# Designing a Minibinder Against a Winged Helix-Turn-Helix Regulator

The starting design is a 70-residue minibinder that lays two helices against its target, a winged helix-turn-helix transcriptional regulator from Pyramidobacter porci.

Target: MEHLVLFKALADGTRLKIVRLLLEHRRCVRALARELELSEAAVSQHLKVLREADIVIGQRRGYFMHYDVDRRTLQDLARGIGDLGAVGRACPPDERSCPNAGARCRSDFSTDDGRETKEERQ

Starting design: SEVEILFSVAKGFIAEFKEAKNKGEKDDAEIFFSLLVELTSFAARWFKENGLDEELKRFLRIVREELKSS

In silico complex, binder last:
């Protein structure tokens, strides 16, 4: 969706702290509430915002829901779907102008995204 | 407003980057720094599209100053 929607979900100090904590380890609501010194209800509301933006995912682990960051969502936000052309440092962008780009870019990061200009595996 | 959101996100990313860096959480610090870089690119385009050149100047100055202090 819009990048602004994702940035709106991250435009809160508490939600950013939740993201940071979840980047270290997945956690349940109770653990987050304890670490942030907030009620479980307040944390749940923040998690709802983050989930609706696809920044975190909830998974049932035993009796509790555990939350984790969707790193692909953060990486896609950071690169901007459709604006990848400015990222090309030593690797050619998805222009396919270098037959060996995979070997070099594979050691860096360009083609491991699997994103090309028109090919959708879906 | 969207202007305040972009400033708030930038300050938040910088704060979380600094906290992760101080704690030795290198991977987390790299993630927040990468998010800040991409936010800055997005914000520059967004400010220009909305005719907010003065806010863009202020945004870039704040980002630079906060990063230099870390």
């Amino acid at each position: 969706m819009e990048h602004l929607v994702l940035f709106k979900a991250l435009a809160d100090g508490t939600r950013l702290k939740i993201v940071r904590l979840l980047l270290e380890h997945r956690r349940c609501v109770r653990a987050l509430a304890r670490e942030l010194e907030l009620s479980e209800a307040a944390v749940s509301q923040h998690l709802k915002v983050l989930r609706e933006a696809d920044i975190v995912i909830g998974q049932r682990r035993g009796y509790f829901m555990h939350y984790d960051v969707d790193r692909r969502t953060l990486q896609d936000l950071a690169r901007g779907i459709g604006d990848l052309g400015a990222v090309g440092r030593a690797c050619p962008p998805d222009e396919r102008s270098c037959p060996n780009a995979g070997a070099r870019c594979r050691s860096d990061f360009s083609t491991d995204d699997g994103r090309e200009t028109k090919e959708e595996r879906q | 407003s969207e202007v305040e959101i972009l400033f708030s996100v930038a300050k938040g990313f910088i704060a979380e980057f600094k906290e992760a860096k101080n704690k030795g959480e290198k991977d987390d610090a790299e993630i927040f720094f990468s998010l800040l870089v991409e936010l800055t690119s997005f914000a520059a385009r967004w400010f220009k599209e909305n005719g907010l050149d003065e806010e863009l100047k202020r945004f870039l100055r704040i980002v630079r100053e906060e990063l230099k202090s870390s």

The binder's first helix runs past target Leu4, Phe7, Ala11 and Leu16, forming salt bridges to Lys8 and Arg20. Its second helix also meets Phe7 and extends to Leu23 and Ala78. Nothing here was measured in a lab: both structures and outcomes are computer predictions. Each step mutates the working design, the best binder so far, and is judged against it.

## 1. Val9Ala/Glu38Ala

This pair is predicted to be helpful and is carried forward. Binder Ala9 keeps valine's contact with target Ala11 but no longer reaches Phe7. Binder Ala38 stays against target Ala78 and trades Arg79 for Ile81. Removing a charge beside nonpolar residues may help, though the two effects cannot be separated.

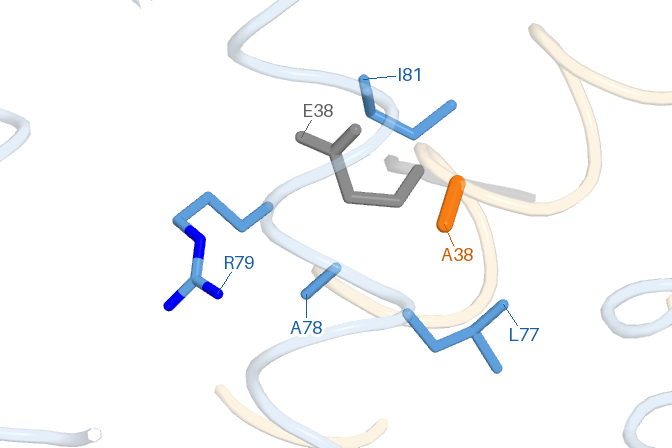
Glu38Ala near target Ala78, Arg79 and Ile81, with the old side chain gray, the new one orange and target residues blue. Dashes in these pictures mark polar contacts in a single prediction; the description keeps to bonds found in a majority of the models.

## 2. Ile5Val/Glu19Val

The two valines are predicted to be helpful together, so both stay. Binder Val5 rests on target Lys8, as isoleucine did. Binder Val19 still lies against target Arg20 but gives up a salt bridge, which is apparently dispensable. The contacts do not explain the gain.

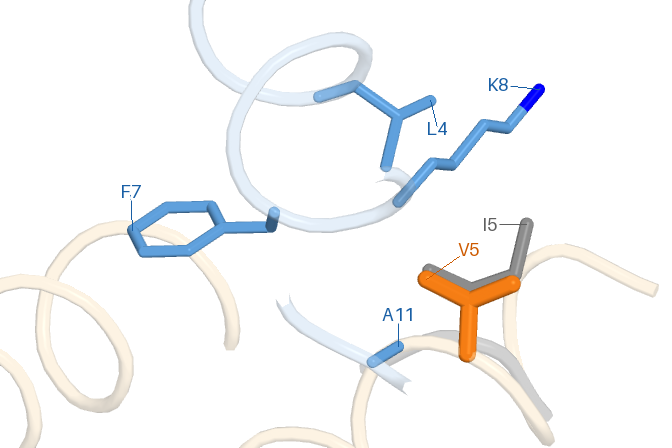
Ile5Val with target Leu4, Phe7, Lys8 and Ala11.

## 3. Glu2Asp/Ile31Leu

Predicted to be helpful, these mutations join the working design. The shorter binder Asp2 keeps the salt bridge to target Lys8 while losing touch with Leu4. Binder Leu31 has the same target partners as isoleucine, Leu23 and Leu74, so any benefit there may come from shape or leucine's greater preference for helices.

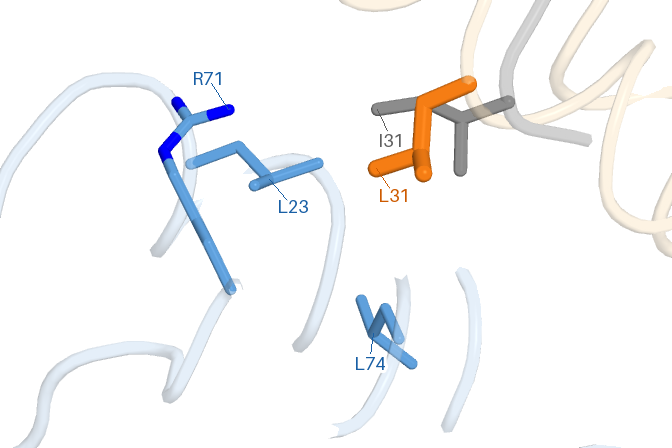
Ile31Leu with target Leu23, Arg71 and Leu74.

## 4. Ala9Val/Leu31Glu

This combination is predicted to be very harmful and is dropped. Binder Val9 regains target Phe7, while Glu31 puts a carboxylate against target Leu23 and Leu74. Binder Leu35 also loses target Ala78. A charge on that greasy patch is the likelier cause, although the valine may contribute.

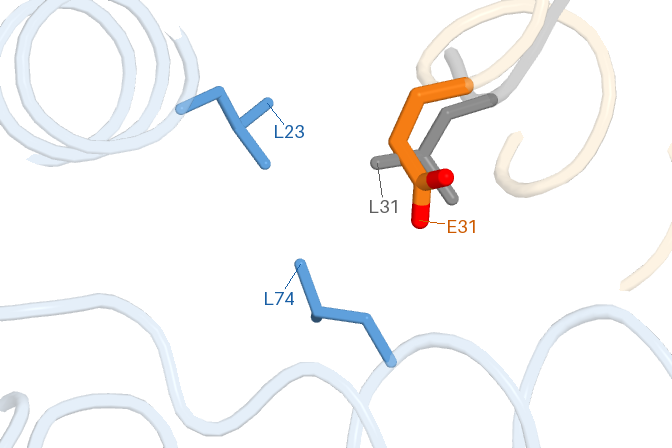
Leu31Glu beside target Leu23 and Leu74.

## 5. Glu16Leu/Ser34Arg

These mutations are predicted to be strongly harmful, and neither is kept. Leucine at binder position 16 still touches target Leu16 and Arg20 but cannot form glutamate's salt bridge to the arginine. Binder position 34 only grazes target Ala78, before and after, which points toward the lost charge pair.

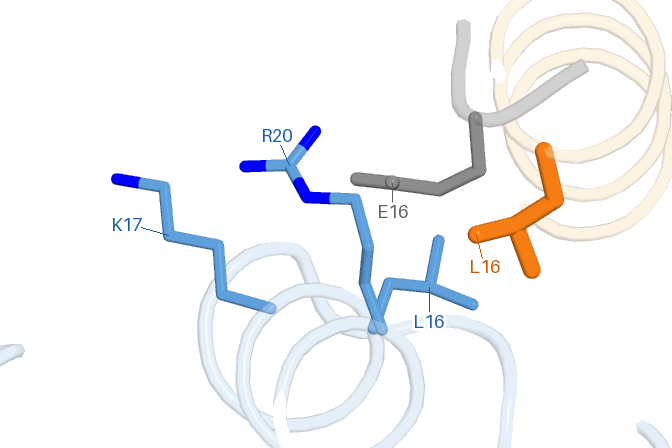
Glu16Leu with target Leu16, Lys17 and Arg20.

## 6. Lys23Tyr/Ala38Trp

The aromatic pair is predicted to be very harmful and is discarded. Binder Lys23 sat near target Arg20 and formed a salt bridge with Glu24; tyrosine makes no lasting contact. Binder Trp38 adds target His3, Leu6, Phe7 and Leu77 to alanine's partners, while binder Leu35 loses target Ala78. The large ring may crowd the site: more contact need not mean better fit.

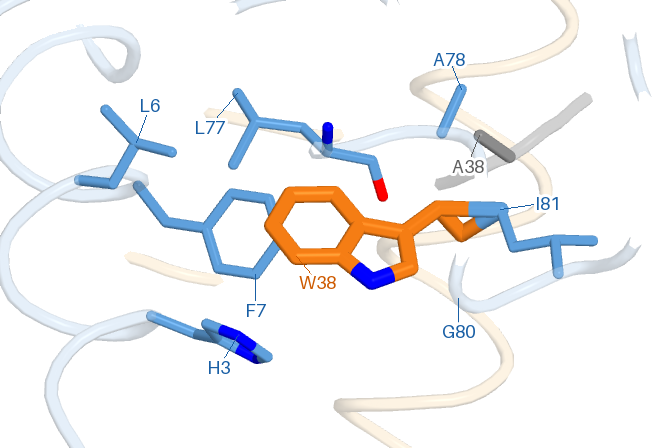
Ala38Trp among target His3, Leu6, Phe7, Leu77, Ala78 and Ile81.

## 7. Leu6Asn

Alone, this mutation is predicted to be severely harmful, so leucine stays. Binder Leu6 merely brushes target Leu4, and asparagine has no steady partner. So small a change in contact explains little. Perhaps the leucine supports the binder's own fold, a job ill suited to a polar residue that disfavors helices.

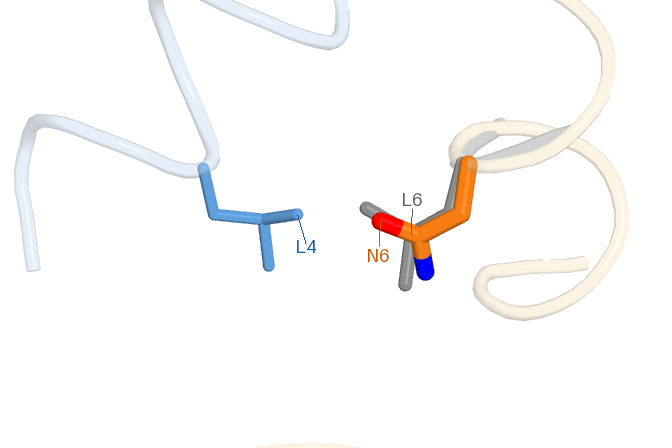
Leu6Asn near target Leu4.

## 8. Glu16Arg/Phe42Tyr

Together these are predicted to be very harmful, and the working design stands. Binder Arg16 replaces the salt bridge to target Arg20 with two neighboring positive charges. The binder shifts, and its Val19, Lys23 and Asp28 lose contacts. Binder Tyr42 retains target His3, Leu4 and Phe7, making repulsion the more plausible cause.

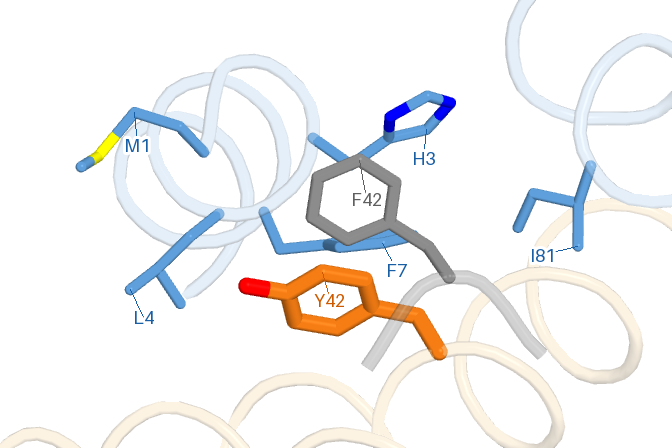
Phe42Tyr with target His3, Leu4, Phe7 and Ile81.

## 9. Lys23Trp/Phe42Tyr

This pair is predicted to be harmless but brings no gain, so it is not adopted. Binder Trp23 loses the salt bridge to target Glu24, and Tyr42 again keeps phenylalanine's partners. That tolerance casts further suspicion on binder Arg16 in step 8 and Trp38 in step 6.

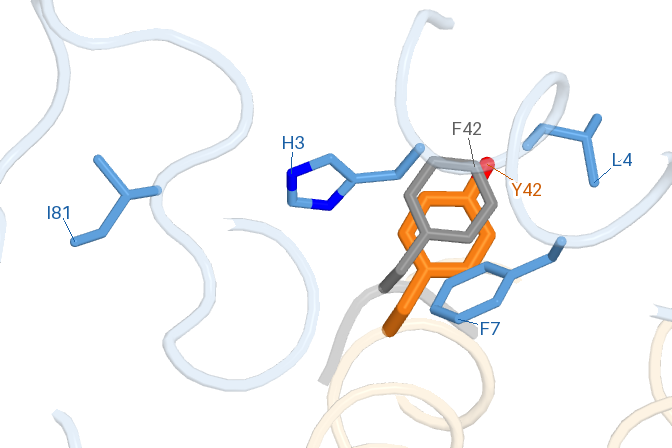
Phe42Tyr beside target His3, Leu4, Phe7 and Ile81.

## 10. Asp28Ile

The mutation is predicted to be helpful and enters the working design. Binder Asp28 lay against target Leu23; isoleucine touches both Leu23 and Glu24. A hydrocarbon side chain probably suits this spot because it covers the leucine without placing an acid near the glutamate. Binder Glu25 now also meets target Glu24, despite their like charges.

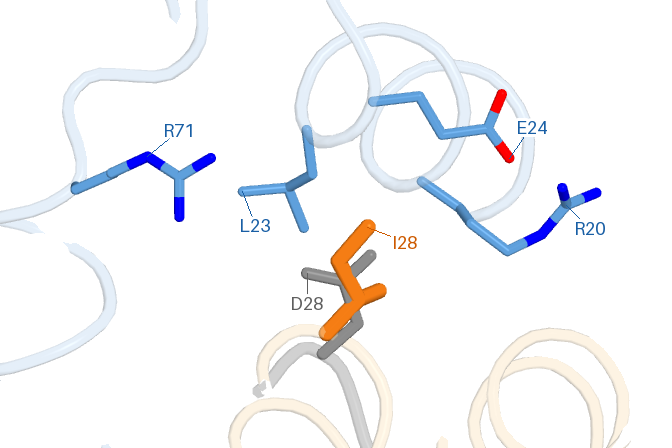
Asp28Ile with target Arg20, Leu23, Glu24 and Arg71.

## 11. Ala9Lys/Leu39His

These substitutions are predicted to be highly harmful and are set aside. Binder Lys9 adds packing and a backbone hydrogen bond at target Phe7, which His39 touches as leucine did. However, the binder moves: its Asp2 and Val5 lose target Lys8, and its Phe13 loses target Phe7. Polar groups seem poorly suited to this aromatic patch, though either mutation could be responsible.

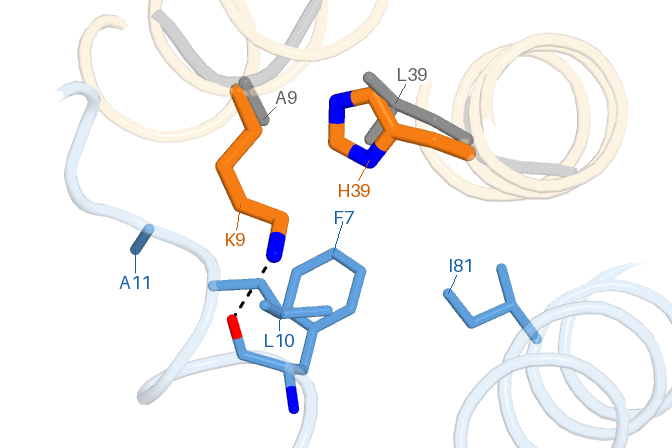
Ala9Lys/Leu39His near target Phe7, Leu10 and Ala11, with the old binder laid onto the new pose.

## 12. Ser8Phe/Phe32Val

Here the change is predicted to be very harmful, and it is not retained. Binder Phe8 touches only target Ala11, just as serine did. Binder Val32 is too short to replace phenylalanine's packing against target Arg20 and Leu23. The missing ring probably matters most, although added bulk at binder position 8 could also hurt.

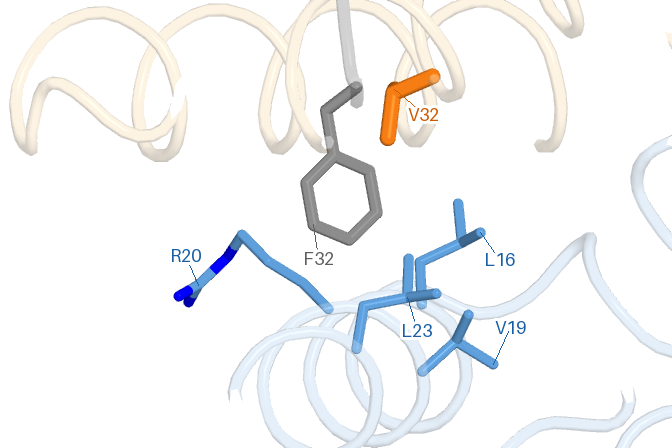
Phe32Val with target Leu16, Val19, Arg20 and Leu23.

## 13. Glu25Arg

Reversing this charge is predicted to be harmless, with no advantage, so glutamate remains. In the binder's loop, Glu25 sat against the similarly charged target Glu24. Arginine might seem a natural partner, but it only skims target Leu23 and Glu24, forming no salt bridge. Charge appears to matter little here.

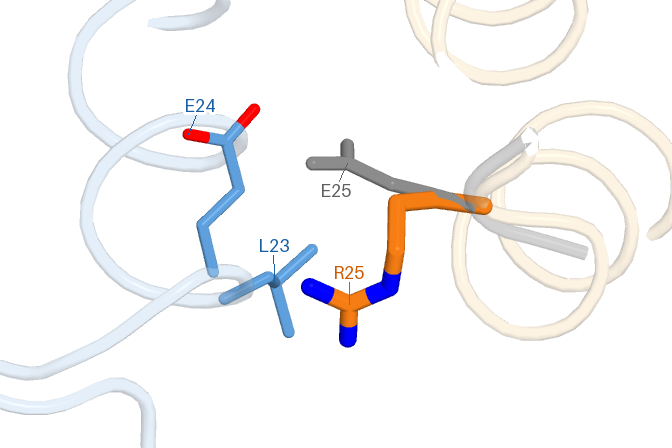
Glu25Arg near target Leu23 and Glu24, with the old binder laid onto the new pose.

## 14. Glu16Gln/Leu39Phe

The pair is predicted to be strongly harmful and is rejected. Binder Gln16 still touches target Leu16 and Lys17, but a hydrogen bond replaces the salt bridge to Arg20. Binder Phe39 stays on target Phe7, and the pose changes. All three replacements of binder Glu16 have fared badly, suggesting its charge matters, though each came with a second mutation.

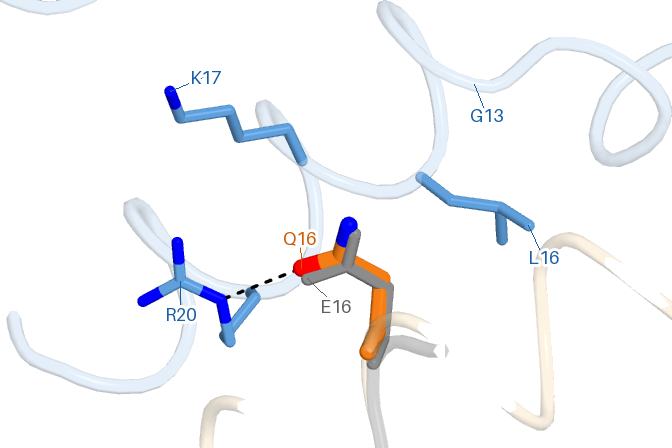
Glu16Gln with target Gly13, Leu16, Lys17 and Arg20.

## 15. Ala9Gly/Ala20Leu

This double mutation is predicted to be very harmful, leaving the working design unchanged. Binder Gly9 has only faint contact with target Ala11 and Leu16, while Leu20 presses on target Arg20, which alanine scarcely reached. The binder repositions. Glycine may loosen the helix, or leucine may crowd the arginine.

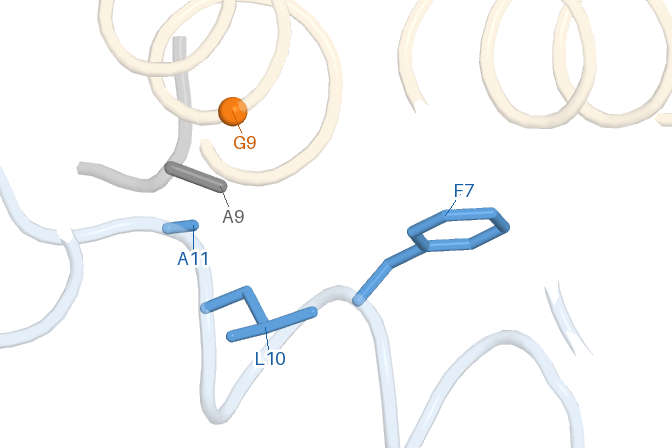
Ala9Gly with target Phe7, Leu10 and Ala11.

## 16. Ala20Ser/Leu35Lys

Predicted to be severely harmful, this pair is not taken up. Binder Ser20, like alanine, hardly meets target Arg20. Binder Lys35 keeps target Leu77, swaps Ala78 for Leu74 and hydrogen-bonds to the Leu74 backbone. Binder Ala38 also loses target Ala78. One hydrogen bond probably cannot repay the cost of a charge in this nonpolar patch.

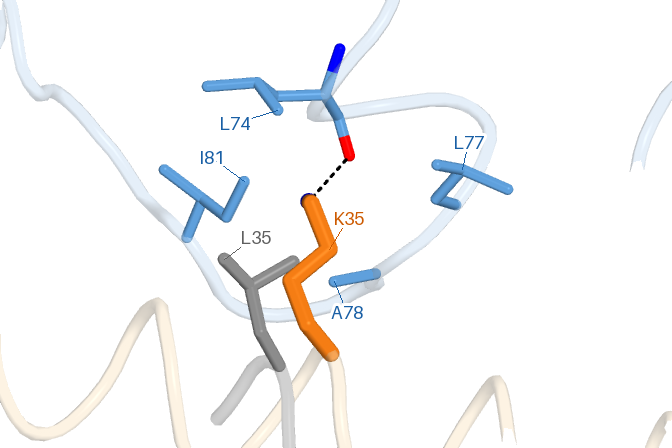
Leu35Lys with target Leu74, Leu77, Ala78 and Ile81.

## The resulting design

The best design is the one from step 10, carrying Glu2Asp/Ile5Val/Val9Ala/Glu19Val/Asp28Ile/Ile31Leu/Glu38Ala. It is predicted to be far better than the start, and its interface is modelled with confidence.

Final design: SDVEVLFSAAKGFIAEFKVAKNKGEKDIAELFFSLLVALTSFAARWFKENGLDEELKRFLRIVREELKSS

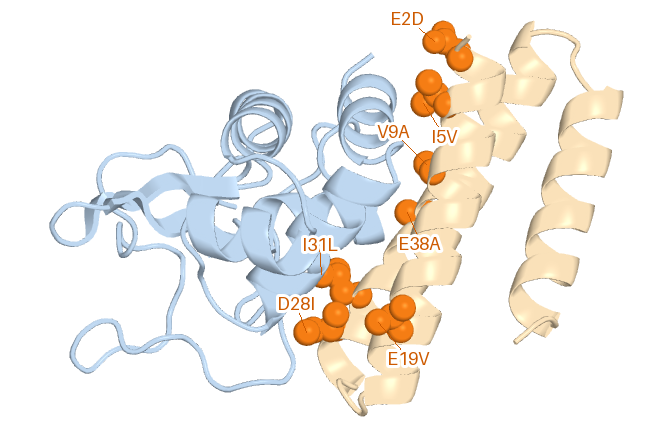
The whole final complex, with the target pale blue, the binder pale orange and side chains that differ from the start as orange spheres.

## What this target wants

The predictions favor two nonpolar clusters. Binder Phe13, Leu39 and an aromatic residue at 42 gather around target Phe7. Binder Ile28, Leu31, Phe32 and Leu35 cover target Leu23, Leu74, Leu77 and Ala78. Alanine suits binder positions 9 and 38, and leucine is worth keeping at 6.

The favored charge pair joins binder Glu16 to target Arg20. Binder Asp2 also pairs with target Lys8, whereas binder positions 19, 23 and 25 tolerate losing their original charge.

On the binder, the predictions argue against charges at 31 and 35, great bulk at 38, a small residue at 32, and lysine or glycine at 9. These warnings are inferences from paired mutations.